# Reading a Rieske Protein Surface, One Side Chain at a Time

How does a small protein hold a surface that offers greasy rings, charges of both signs and bare backbone within a few steps of each other? A side chain that suits one patch may be wrong for its neighbor. The target is the Rieske (2Fe-2S) protein from a Chloroflexota bacterium, possibly one domain of it. Proteins of this family carry an iron-sulfur cluster and transfer electrons.

The structures and binding effects described here are all computed; none has been measured.

Target sequence: MFSQAPTTLNEYYLCPLSELQAKGVLAIEIEHPKYRGWEIAVFWDGERIGTLENFCPHQGAMLSWGTIEPGQVICPLHSAIFDIVTGECLDRYTYDAVAFETFVRGDEVWARLPGRPLHQR

Starting binder, 65 residues: GPPVDLYDLTRRERAVLMLLLFPHSGIAAAAFVRKGSRFFTPEELAEIFREAPRQRDRFRDIILQ

Modelled complex:
């Protein structure tokens, strides 16, 4: 039987909005039968929510450990700067980070994620 | 063994790599613990510190960048 929606992104509950706003960042591990370290970083900069794969494209640093500024996160190892909504590497130090669509339902933060991590090239 | 695939590391292995990439000092170790405590338990952090020297050869090419 052919799957009805092989290209549909799945909606994943990530975290309570209240917790994200209190902490500024949360790191969420996504279970996958093949990929052991698939982790999503969710950022709150005081105004916007951004959801990135928790993997700096340069050397795989956890972006969740980075410095949060309005609209951006600064990687803790070599200070590459990423837009928290789009994943764009703003200083062009490295490739863009992987960003995901984020939406809020009451006190719930959700994202649309693919079936596998995308930081692999 | 096989070459290191950064894209197949566990979250703990990635923290080990981050520790190996930071300059080592008493101040640097304390900063790592302070930042990492948001994401790891104290026992997990202790294990990361114990594991990092054992993993240095594994990550040698990355560290020498």
């Amino acid at each position: 039987m052919f799957s009805q929606a092989p290209t549909t992104l799945n909606e994943y509950y990530l975290c309570p909005l209240s917790e994200l706003q209190a902490k500024g960042v949360l790191a969420i591990e996504i279970e996958h039968p093949k990929y052991r370290g698939w982790e999503i970083a969710v950022f709150w900069d005081g105004e916007r929510i951004g959801t990135l794969e928790n993997f700096c494209p340069h050397q795989g640093a956890m972006l969740s450990w980075g410095t949060i500024e309005p609209g951006q996160v600064i990687c803790p190892l070599h200070s590459a700067i990423f837009d928290i909504v789009t994943g764009e590497c703003l200083d062009r130090y490295t490739y863009d980070a992987v960003a995901f669509e984020t939406f809020v339902r009451g006190d719930e933060v959700w994202a649309r994620l693919p079936g596998r991590p995308l930081h692999q090239r | 063994g096989p070459p290191v695939d950064l894209y197949d590391l566990t979250r703990r292995e990635r923290a080990v790599l981050m520790l190996l990439l930071f300059p080592h000092s008493g101040i640097a170790a304390a900063a790592f613990v302070r930042k990492g405590s948001r994401f790891f338990t104290p026992e997990e952090l202790a294990e990361i510190f114990r594991e990092a020297p054992r993993q240095r050869d594994r990550f040698r090419d990355i560290i020498l960048q």

On the target, W65, F55, Y35 and M62 offer nonpolar surface. E29 and E39 are acidic, while K23, K34 and R36 are basic. The binder meets them with a loop (residues 5 to 10) and two helices. Each round makes one replacement in the best design so far.

## Round 1: Y7M

What happens when the binder's loop residue Y7 becomes methionine? The tyrosine lies against the target's F55, H119 and Q120.

Predicted affinity increases, and Y7M joins the best design so far. M7 keeps H119 and now reaches Y35 and P117. Nearby, the binder's L9 pairs backbone to backbone with G37, R14 hydrogen-bonds to G37's backbone, and R11 rests on E39. A flexible, nonpolar side chain probably suits this mixed patch better than the ring.

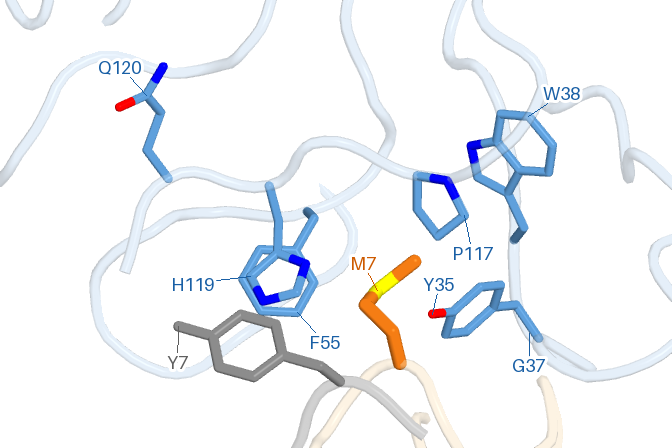
Close-up of Y7M, with the old side chain gray, the new one orange and target residues blue, including Y35, F55, P117 and H119. The close-ups each come from a single predicted structure, whose polar contacts are dashed; some don't hold up in repeat predictions, and the text doesn't count them.

## Round 2: M18Q

Can helix 1 take a polar glutamine at position 18? There M18 sits against the target's A61, M62 and W65.

Predicted affinity falls steeply, so the replacement is dropped. The model reaches no trustworthy placement for the variant, and its new contacts can't be read. Glutamine's polar amide is likely a poor match for this largely nonpolar surface.

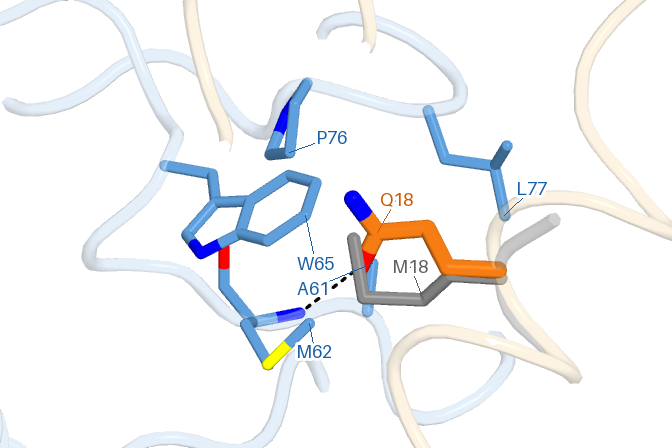
Close-up of M18Q beside the target's A61, M62, W65, P76 and L77.

## Round 3: H24F

Does a residue away from the interface matter? H24, in the loop between the helices, has no lasting contact with the target, and phenylalanine replaces it.

The predicted affinity decreases by a large margin, and H24 stays. The variant's pose is too uncertain to interpret, and the contacts offer no explanation.

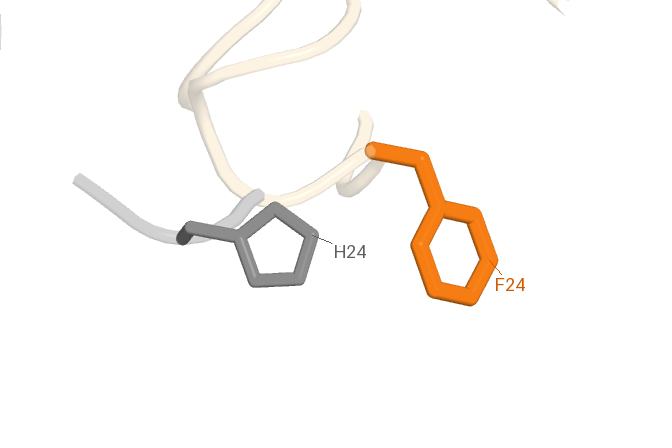
H24F laid onto the earlier design's pose, with no target residue close enough to be drawn.

## Round 4: K35I

W65 is a large aromatic surface, so would isoleucine serve as well as lysine beside it? In helix 2, K35 lies along W65.

It would not, by this prediction: affinity falls a long way, and the best design so far keeps its lysine. No reliable pose emerges for I35. One plausible reason is the loss of lysine's positive charge, which can interact favorably with an aromatic ring.

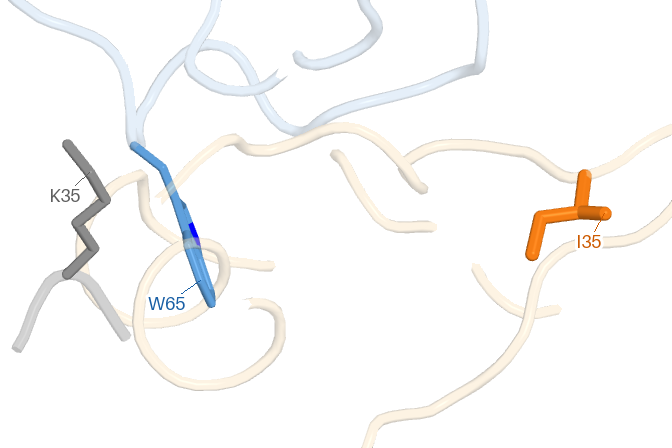
K35I laid onto the earlier design's pose, beside the target's W65.

## Round 5: P3R

What does a positive charge do near the binder's start? P3 has no steady contact with the target before it becomes arginine.

Predicted affinity holds about level, and the replacement is not carried forward. R3 finds no steady partner either, which probably explains why so little changes.

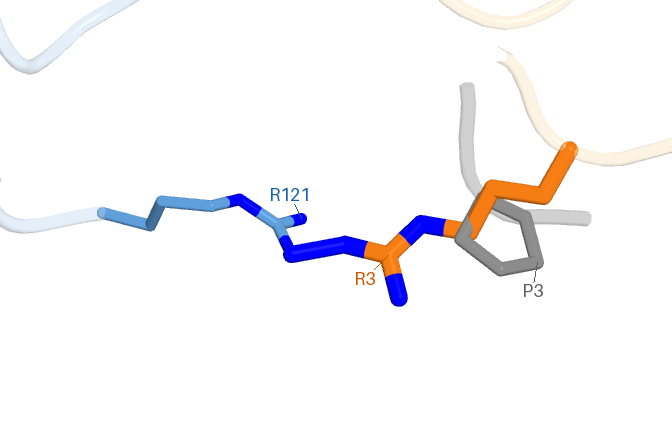
Close-up of P3R, with the target's R121 drawn.

## Round 6: D8E

Same charge, longer side chain: does that matter at loop position 8? D8 only grazes the target's K34, Y35 and R36, and glutamate takes its place.

Predicted affinity rises, and D8E is carried forward alongside Y7M. E8 now rests on K34 and Y35 and forms a salt bridge with K34. Elsewhere, the binder's R14 gains contact with G37 and F40 with M62. The extra length probably lets the acid reach the lysine.

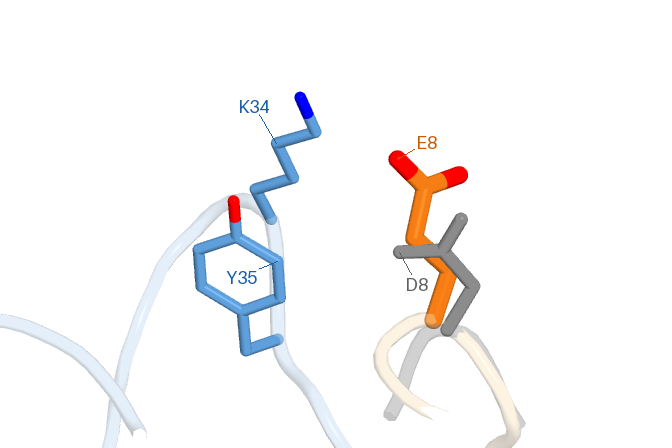
Close-up of D8E with the target's K34 and Y35.

## Round 7: M18Q

Does glutamine at position 18 fare differently now that the loop has changed? M18 still covers A61, M62 and W65.

The answer repeats Round 2: predicted affinity drops heavily, and methionine remains. Again the variant has no dependable pose. The likely cause is also the same, a polar group set against a mostly nonpolar patch.

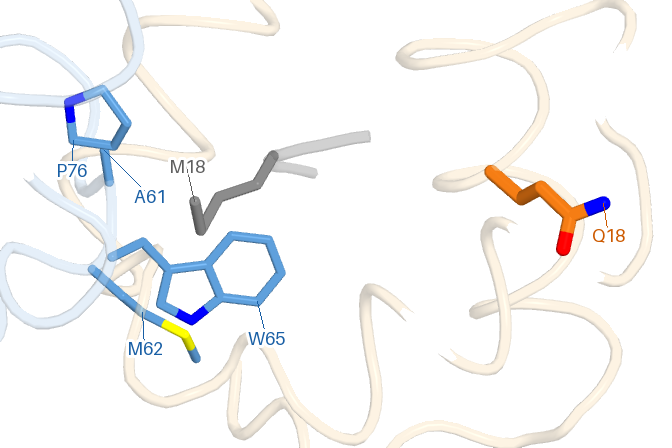
M18Q laid onto the earlier design's pose, near the target's A61, M62, W65 and P76.

## Round 8: F39K

Could a lysine stand in for a ring on helix 2? F39 nestles against the target's A27, S64 and W65.

Predicted affinity decreases greatly, leaving the best design so far unchanged. K39 can't be placed with confidence. Lysine gives up the aromatic ring and brings a charge to a spot where F39 makes nonpolar contact, a probable reason for the loss.

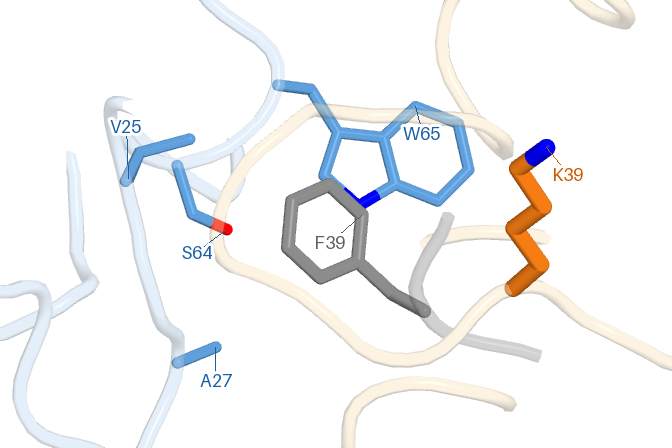
F39K laid onto the earlier design's pose, near the target's V25, A27, S64 and W65.

## Round 9: G36W

If W65 welcomes rings, would another one help at position 36? G36, in helix 2, has only slight contact with W65, and tryptophan is the largest side chain available.

Predicted affinity falls far, and glycine is retained. The modelled pose is not firm enough to show where W36 goes. There may simply be no room for such bulk.

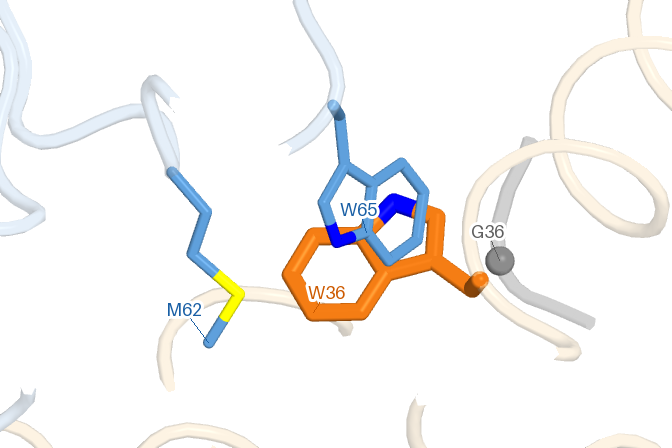
G36W laid onto the earlier design's pose, with the target's M62 and W65.

## Round 10: G36D

Is a smaller side chain acceptable at the same place? Aspartate now replaces G36, which still just brushes W65.

Once more there is a large decrease in predicted affinity, and the glycine stays. D36 has no confident placement. Since a bulky ring and a small acid both fail here, the position may have little tolerance for any side chain.

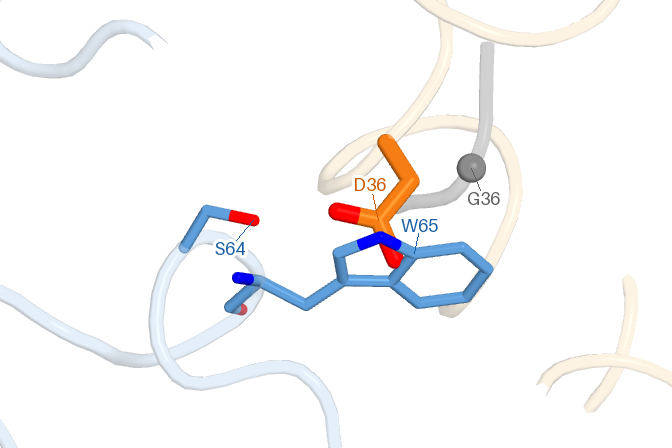
G36D laid onto the earlier design's pose, with the target's S64 and W65.

## Round 11: A31E

What can a charge do where there is nothing to touch? A31, in helix 2, has no steady target contact, and glutamate replaces it.

Predicted affinity increases, and A31E enters the best design so far with Y7M and D8E. E31 itself still touches nothing steadily on the target. The visible change is elsewhere: the binder's R11 gains a salt bridge with E29. How E31 would bring that about isn't clear from the contacts.

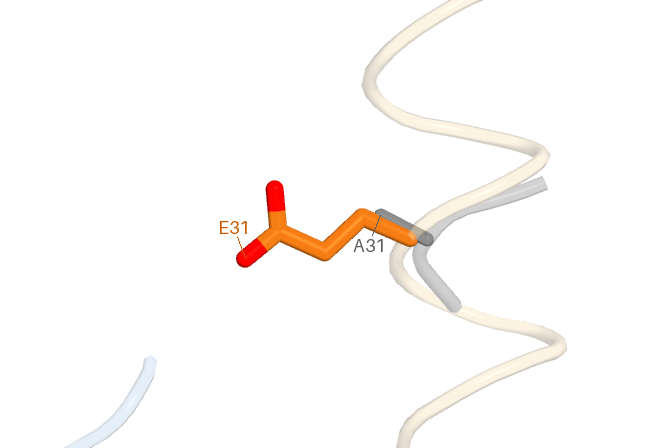
Close-up of A31E, with no target residue close enough to be drawn.

## Round 12: F39Y

Lysine removes the ring at position 39, but what if the ring stays and gains a hydroxyl? F39 touches A27, S64 and W65 before tyrosine takes over.

Predicted affinity falls, though less severely than with F39K, and phenylalanine is kept. Y39 still lies on A27 and W65 and hydrogen-bonds to S64's backbone, while K35 does the same with W65's. The new bonds evidently don't compensate, perhaps because the hydroxyl is costly to bury in a nonpolar setting.

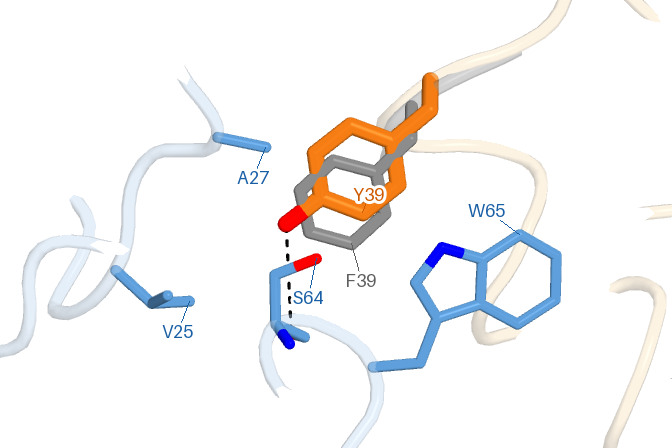
Close-up of F39Y with the target's V25, A27, S64 and W65.

## Round 13: L9A

How much does L9 contribute if its listed bond comes from backbone alone? This loop residue pairs with the target's G37, and alanine trims its side chain.

Predicted affinity drops by a wide margin, so leucine stays. A9 merely skims G37. M7 loses Y35 and P117, and E8 loses its contact with K34; new bonds from M7 to H119 and from R11 to A27's backbone don't make up for it. The smaller side chain probably holds the loop less well.

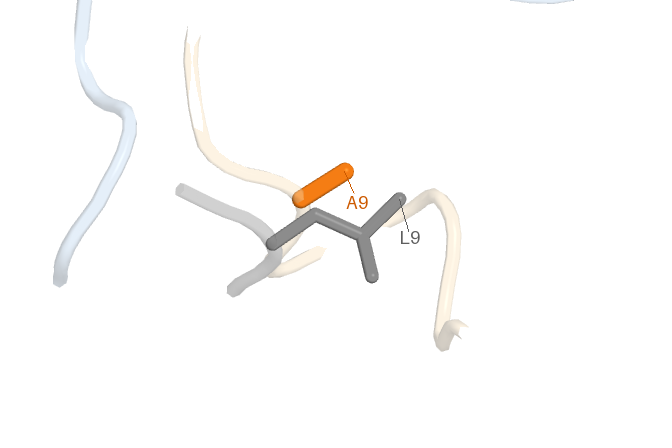
Close-up of L9A, with no target residue close enough to be drawn.

## Round 14: F32M

Can a flexible nonpolar side chain replace a ring against W65? F32, in helix 2, becomes methionine.

Predicted affinity decreases strongly, and F32 remains. M32 still rests on W65, so the contact list alone doesn't explain the size of the loss. Losing ring-to-ring contact may be part of it.

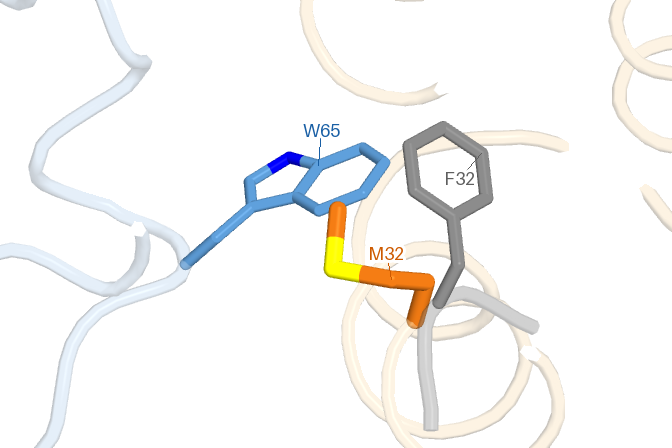
Close-up of F32M beside the target's W65.

## Round 15: R11Y

Would an aromatic residue do at position 11? On helix 1, R11 lies against E29 and E39 and forms salt bridges with both.

Predicted affinity falls dramatically, and the arginine is kept. Y11 has no pose worth trusting. Tyrosine is neutral, so it can't replace those paired charges, which is the likeliest reason.

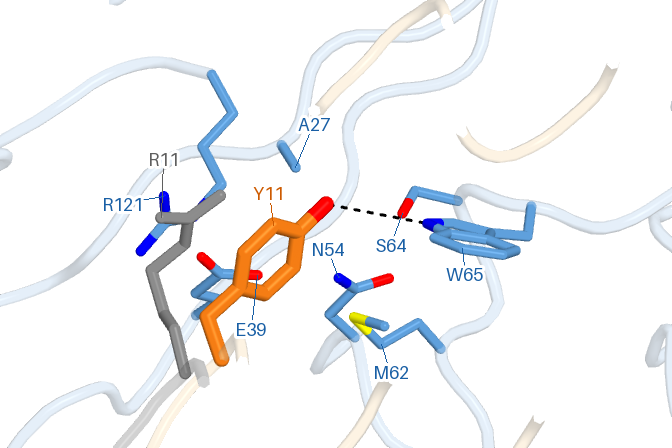
Close-up of R11Y, with target residues including A27, E39, N54 and W65.

## Round 16: R38I

What if helix 2 loses the arginine that hydrogen-bonds to the backbone of K23 and V25? Isoleucine replaces R38.

A large fall in predicted affinity follows, and the best design so far is unchanged. I38 has no steady target contact, and R11 loses its salt bridge with E29, although K35 gains a bond to W65's backbone. Isoleucine's side chain can't form hydrogen bonds, which probably accounts for much of the loss.

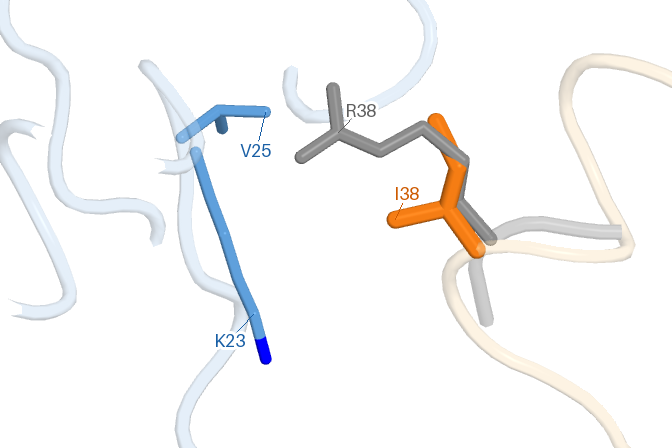
Close-up of R38I with the target's K23 and V25.

## The design that results

The overall best is the design from Round 11, which combines Y7M, D8E and A31E. Its predicted affinity is far higher than the starting design's.

Final binder: GPPVDLMELTRRERAVLMLLLFPHSGIAAAEFVRKGSRFFTPEELAEIFREAPRQRDRFRDIILQ

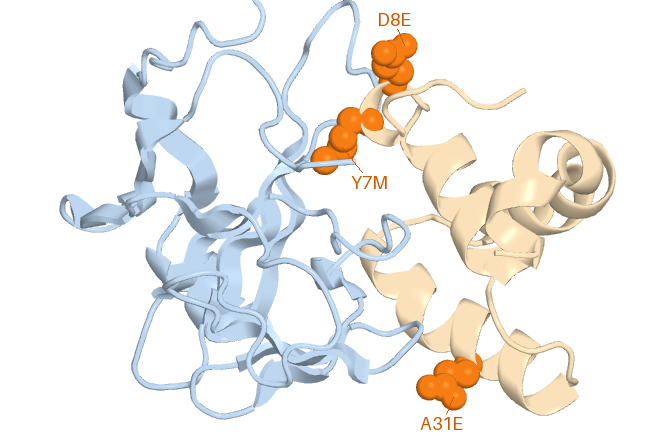
The whole final complex, target pale blue and binder pale orange, with the side chains that differ from the start as orange spheres.

## What this target wants from a binder

The predictions favor a nonpolar center around W65. They keep phenylalanine at 32 and 39, where methionine, tyrosine and lysine all do worse, and methionine at 18, where glutamine fails twice. K35 also belongs beside W65, at least in preference to isoleucine.

Around that center, charge and hydrogen bonding matter. Position 11 favors arginine facing E29 and E39, position 8 an acid long enough to reach K34, and position 38 an arginine that can bond to backbone. In the loop, methionine is preferred to tyrosine at 7, and leucine to alanine at 9. R14 bonds to the backbone of G37, N54 and G60, but no replacement tests it.

The predictions advise against polar or charged side chains on the nonpolar patch, and against the two side chains tried at G36. Distance from the target is no guide to safety: P3R changes little, A31E helps and H24F does great harm, the last two for reasons the contacts leave open.